# Fitting a helical minibinder to a conserved domain protein

A phenylalanine sits on a helix of our target, the lone aromatic ring at the heart of a site that mixes greasy side chains with polar and charged ones. The target is known simply as a conserved domain protein, and the binder is a helical minibinder of 63 residues. Every structure and outcome here is a computer prediction, untested by experiment.

Target sequence: MQYNEIIKQLREDRDLTQEQIATILNCSQTAYSKYEKGLREISIQNLIKLAKFYNVSMDYITGLTSNPKPNYITKNKIDINNNFGKINIK

Starting binder: SNEEIKELKKQIRYLKLTIDIALFLLEQVDDSDKEGKKRYKKMLKTAEKQLKEAEEELKKAKQ

The predicted pose of the binder on its target:
């Protein structure tokens, strides 16, 4: 899930309007709508402010926890298997 | 009416959320930003007054 979809879901789950969140970020409702649509990049400072307001981790709001296969995890598994061979452990 | 009660409950929810936002903004505002503090305190007071009025209207509508 991309961060723009996550911030939209967080807002809707809490029955908040885009105008209410725009007040938190000190921006127009139109500018905030563009963040949710992925038409404009949100600043890291504003994303941190949202994470604090929603009381969620930065890993969650950025989508890192919803990324099922990070490159470093797949790379490490492949490198270990290439160098050592696969150990069949139960 | 049931429709009036439903609309009042929505307004009350919105006002409670506005209060939460104002409190959050008061926690985040820089101590040196006196205009920001004054603005968010006014937002809080206005929302609290409107909430009390909406809760009284809801009580009357349920009678």
């Amino acid at each position: 899930m991309q961060y723009n979809e996550i911030i939209k879901q967080l807002r809707e789950d809490r029955d908040l309007t885009q105008e209410q969140i725009a007040t938190i970020l000190n921006c127009s409702q139109t500018a905030y709508s563009k963040y949710e649509k992925g038409l404009r990049e949100i600043s890291i400072q504003n994303l941190i402010k949202l994470a604090k307001f929603y009381n969620v981790s930065m890993d969650y709001i950025t989508g890192l926890t919803s990324n099922p296969k990070p490159n470093y995890i797949t790379k490490n598994k492949i490198d270990i298997n290439n160098n050592f061979g696969k150990i069949n452990i139960k | 009416s049931n429709e009036e009660i439903k609309e009042l409950k929505k307004q009350i929810r919105y006002l409670k959320l506005t209060i939460d936002i104002a409190l959050f903004l008061l926690e985040q505002v820089d101590d040196s930003d006196k205009e920001g503090k004054k603005r968010y305190k006014k937002m809080l007071k206005t929302a609290e007054k409107q909430l009390k009025e909406a809760e009284e209207e809801l009580k009357k509508a349920k009678q």

That phenylalanine is the target's F53. In the starting model, I21 and F24 on the binder's first helix both rest against it and against the target's I24. Along the same helix, R13, Y14, L17 and T18 meet a stretch of the target that includes D15, L16 and Q20. From the second helix, M43 reaches the target's T23.

Each round alters the working design, meaning the best binder so far, and is judged against it.

## Round 1: Y14P

The Y14P variant is predicted to bind less strongly. Y14, on the binder's first helix, lies against the target's Q20, whereas the proline variant cannot be placed reliably on the target. Proline removes the aromatic ring and lacks the backbone NH that a helix uses for hydrogen bonding, so either loss could be responsible. Y14 stays.

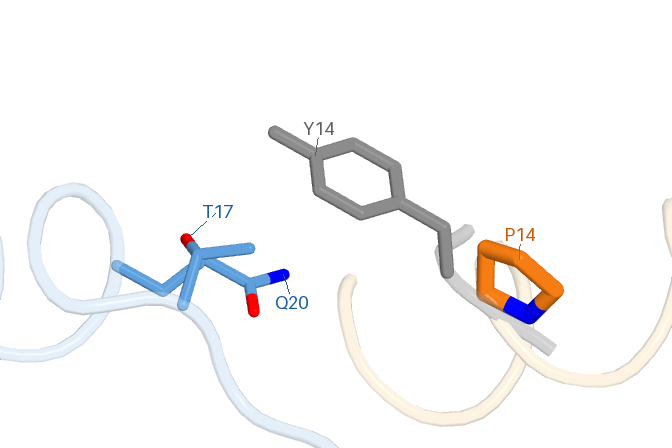
Y14P beside the target's T17 and Q20, with the old side chain in gray, the new one in orange and target residues in blue. Dashes in these pictures mark polar contacts in a single prediction; some don't hold up in repeat predictions, and the text doesn't count them.

## Round 2: I21H

Where I21H is made, the binder's predicted affinity falls sharply. I21 nestles among the target's Q20, I24 and F53, and with histidine there, no trustworthy arrangement of the complex emerges. A polar ring is likely a poor match for this largely hydrophobic spot, and the working design keeps isoleucine.

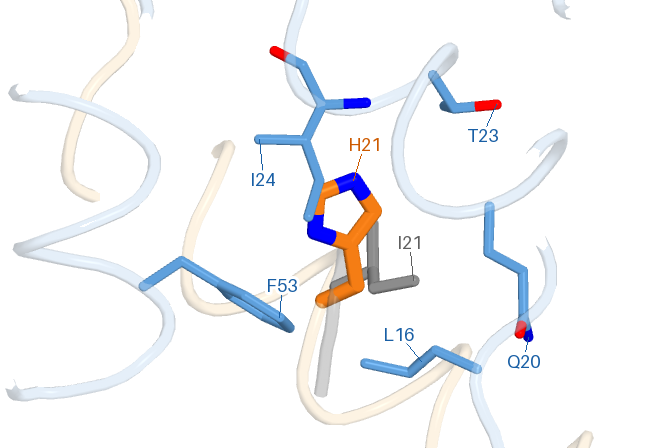
I21H, with the variant laid onto the earlier pose, among the target's L16, Q20, T23, I24 and F53.

## Round 3: R13Y

Computationally, the binder carrying R13Y binds much less favorably than the working design. R13, on the first helix, lies against D15 in a target loop. With tyrosine, the binder's position becomes uncertain. A flexible, positive side chain plausibly suits that acidic neighbor better than a stiff, neutral ring, and R13 remains.

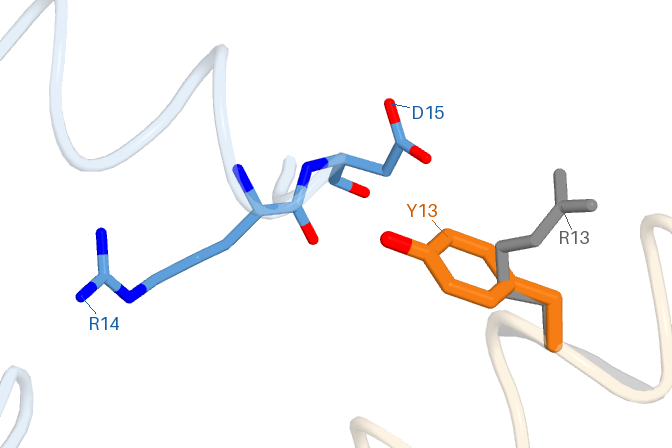
R13Y near the target's R14 and D15, with the variant overlaid on the earlier pose.

## Round 4: D20I

The D20I variant is predicted to bind more strongly. The aspartate on the first helix has no lasting contact with the target, while isoleucine reaches the target's I80 and I87. The binder also shifts, and its T18 loses a hydrogen bond to the target's Q20. Trading a charge for hydrophobic contact appears to outweigh that loss, and D20I joins the working design.

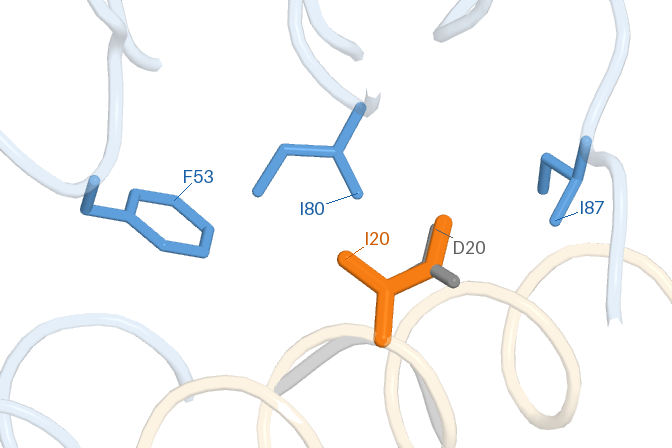
D20I with the target's F53, I80 and I87, the old binder laid onto the new pose.

## Round 5: R13L

With R13L, the modelled affinity drops. In the working design, R13 now forms a salt bridge with the target's D15. Leucine still touches D15 but cannot pair with its charge. Although the binder's Y14 and T18 gain hydrogen bonds to the target's Q20, these apparently do not make up for the lost bridge. Arginine is retained.

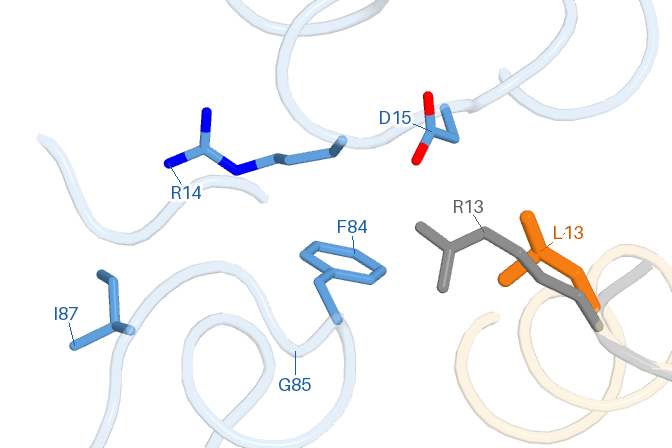
R13L alongside the target's R14, D15, F84, G85 and I87.

## Round 6: L17Y and F24L

The binder carrying L17Y and F24L is predicted to compare very poorly with the working design. Both positions are on the first helix, where L17 contacts the target's L16 and F84, and F24 lies among the target's I24, K49, K52 and F53. The variant has no dependable placement. Leucine may underfill the ring's space, or tyrosine may crowd its neighbors, but the effects cannot be separated. Neither substitution is kept.

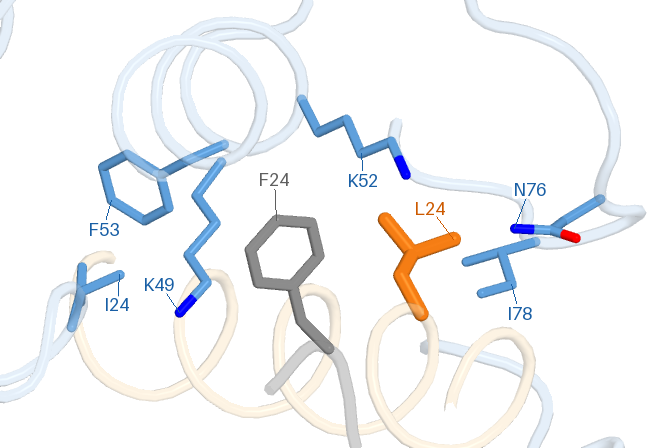
F24L among the target's I24, K49, K52, F53, N76 and I78.

## Round 7: F24Y

The F24Y variant is expected to bind far less strongly. Only a hydroxyl is added, yet the ring's fit against the target's I24, K49, K52 and F53 gives way to an uncertain complex. A reasonable inference is that the hydroxyl lacks room, or is buried without a hydrogen bond partner. Phenylalanine stays.

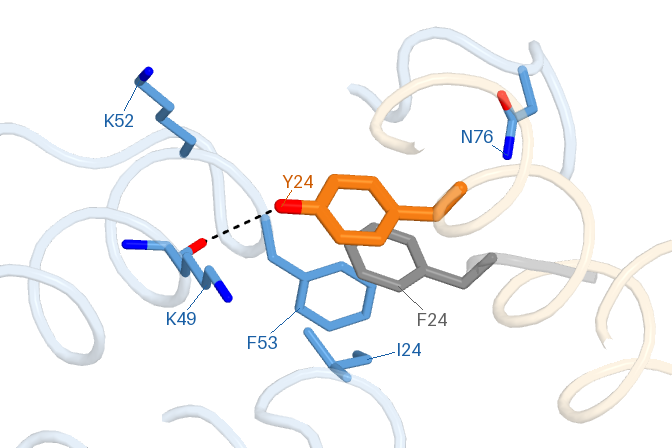
F24Y surrounded by the target's I24, K49, K52, F53 and N76.

## Round 8: L17D

Where L17D is made, the computed affinity declines. Aspartate keeps leucine's contact with the target's L16 but loses the one with F84, and the binder moves. Less hydrophobic surface may explain this, as may a negative charge close to the target's D15. The substitution is dropped.

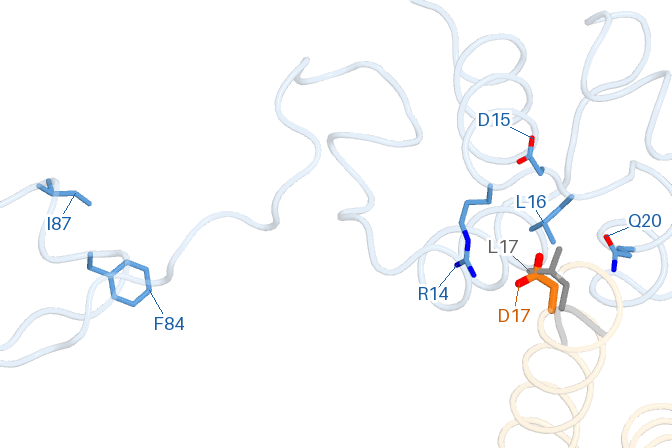
L17D near the target's R14, D15, L16, Q20, F84 and I87.

## Round 9: L17F

The binder with L17F is computed to bind less favorably than the working design. Phenylalanine holds on to the target's L16 and F84 and adds D15 and I87, so the contacts alone do not explain the result. Touching more of the target is no guarantee of a better fit, and the working design is unchanged.

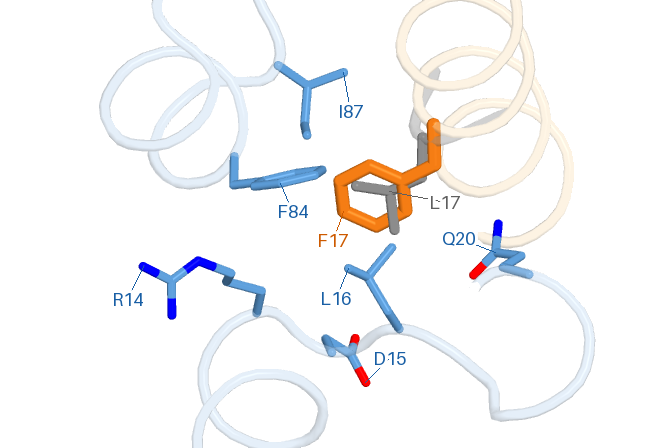
L17F beside the target's D15, L16, F84 and I87.

## Round 10: L17E and F24L

The variant with L17E and F24L is predicted to bind much less strongly. It cannot be positioned with any certainty, so neither L17's contacts with the target's L16 and F84 nor F24's around the target's F53 have clear replacements. Both pairs containing F24L fare badly, which casts suspicion on losing the ring, though glutamate near the target's D15 could also hurt. Both substitutions are discarded.

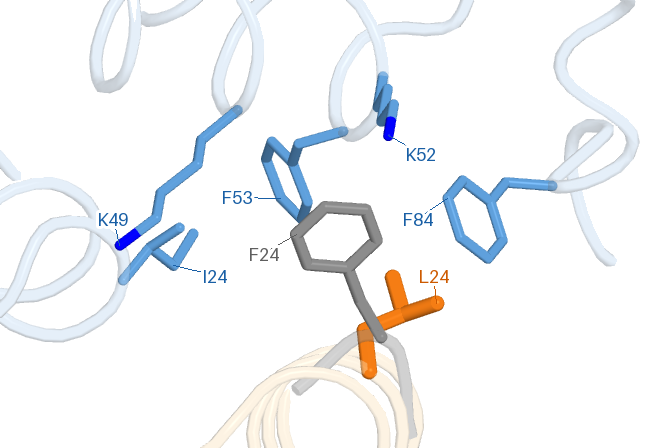
F24L with the target's I24, K49, K52, F53 and F84.

## Round 11: I20V

With I20V, predicted affinity is essentially preserved. Isoleucine leans on the target's I80 and I87, while valine, one carbon smaller, only grazes F53 and I87. This suggests that close packing here matters less than having a nonpolar side chain in place of the original aspartate. With no clear gain, I20 stays.

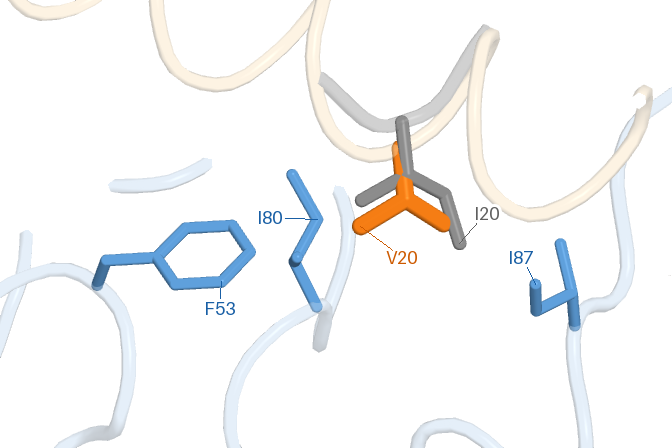
I20V facing the target's F53, I80 and I87.

## Round 12: L17N and Q28E

The binder carrying L17N and Q28E is computed to bind more favorably than the working design. N17 gives up leucine's contact with the target's F84, keeps L16, and hydrogen bonds to the target's backbone at R14 and D15. Unlike aspartate, its neutral amide can donate hydrogen bonds, which may suit this spot.

Further along the first helix, Q28 only brushes the target's K52, whereas E28 forms a salt bridge with it. The binder's Y14 also gains contact with the target's T17, and both Y14 and T18 gain hydrogen bonds to the target's Q20. Neither substitution can claim the credit alone, and both are carried forward.

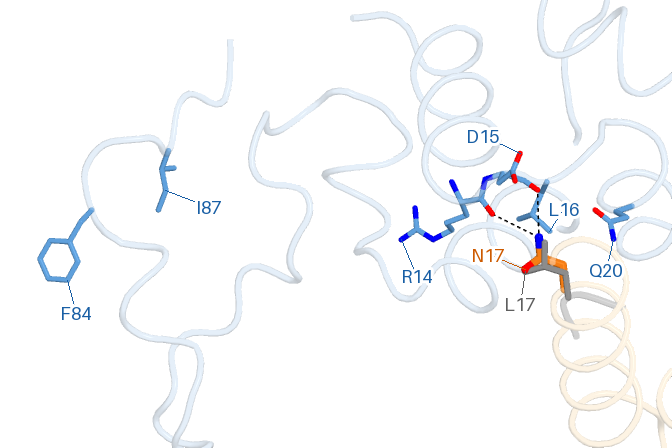
L17N next to the target's R14, D15, L16, Q20, F84 and I87.

## Round 13: T18N

The T18N variant is expected to bind more strongly. Threonine and asparagine both hydrogen bond to the target's Q20, so the contacts offer no obvious reason. Perhaps the longer amide reaches out from the first helix at a better angle. T18N enters the working design.

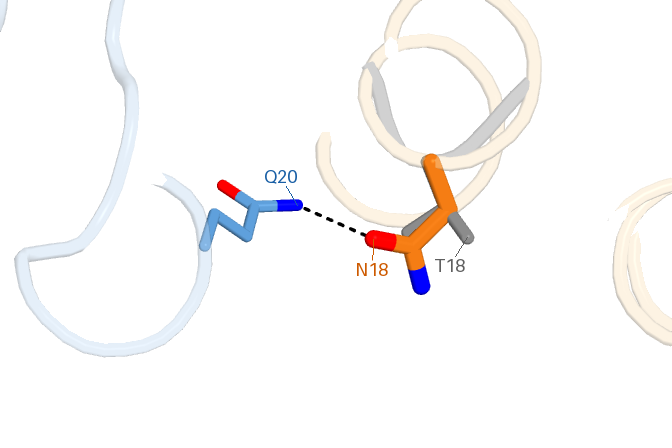
T18N and the target's Q20.

## Round 14: E56A and K62L

Where E56A and K62L are made, the modelled affinity holds about steady. Both sit on the binder's second helix, and neither engages the target consistently before or after, which likely explains the indifference. They are not adopted.

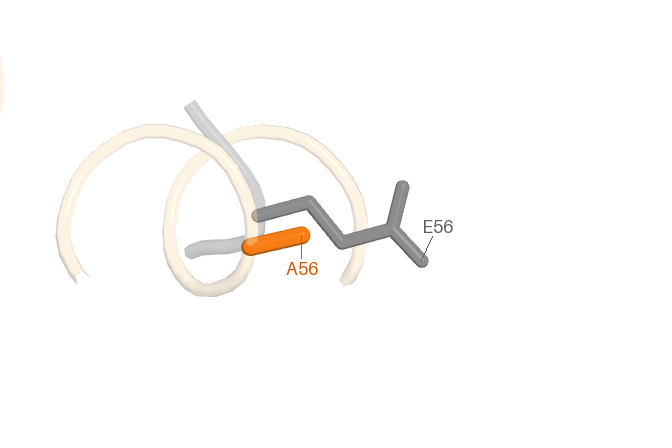
E56A, with no target residue close enough to draw.

## Round 15: K52A

Computationally, the binder carrying K52A binds comparably to the working design. This is the binder's own K52, on its second helix. Neither lysine nor alanine makes sustained contact with the target, so there seems little to gain or lose. Lysine stays.

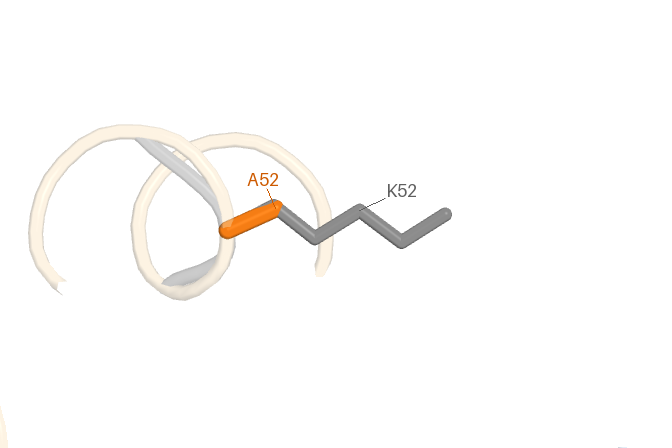
K52A, with the old binder laid onto the new pose and no target residue near enough to show.

## Round 16: K6R

The K6R variant is predicted to bind about as strongly. It swaps one positive side chain for another early in the first helix, where neither has a stable partner on the target. K6 is kept.

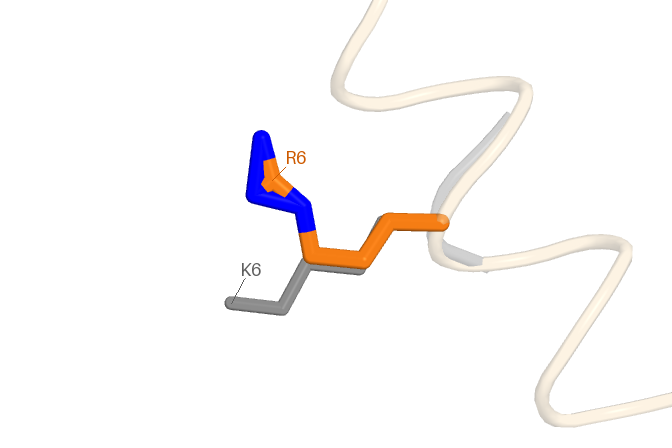
K6R, with no target residue within drawing range.

## The resulting design

The best design overall carries D20I, L17N, Q28E and T18N. It is predicted to bind far better than the starting binder, and its interface is modelled with confidence.

Final binder: SNEEIKELKKQIRYLKNNIIIALFLLEEVDDSDKEGKKRYKKMLKTAEKQLKEAEEELKKAKQ

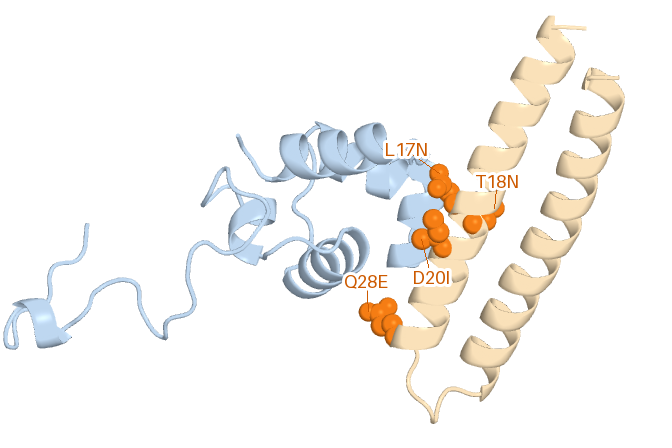
The whole final complex, with the target in pale blue, the binder in pale orange and side chains that differ from the start as orange spheres.

## What this target wants

The predictions favor a helix with a hydrophobic center. The binder's I21 and F24 cover the target's I24 and F53, and I20 also settles against F53 in the final model. Valine does about as well at position 20.

Beside that center, they favor matched polar groups: arginine at 13 for the target's D15, asparagine at 18 for its Q20, and tyrosine at 14 against its T17 and Q20. Asparagine at 17, bonding to the target's backbone, is favored together with glutamate at 28 near the target's lysines. E28 ends up against the target's K49, so its earlier salt bridge should not be taken as fixed.

The predictions argue against proline at 14, polar rings at 21 or 24, giving up the charge at 13, and aspartate or phenylalanine at 17. Leucine at 24 fares badly in both pairings tried, while the substitutions away from the interface make little difference.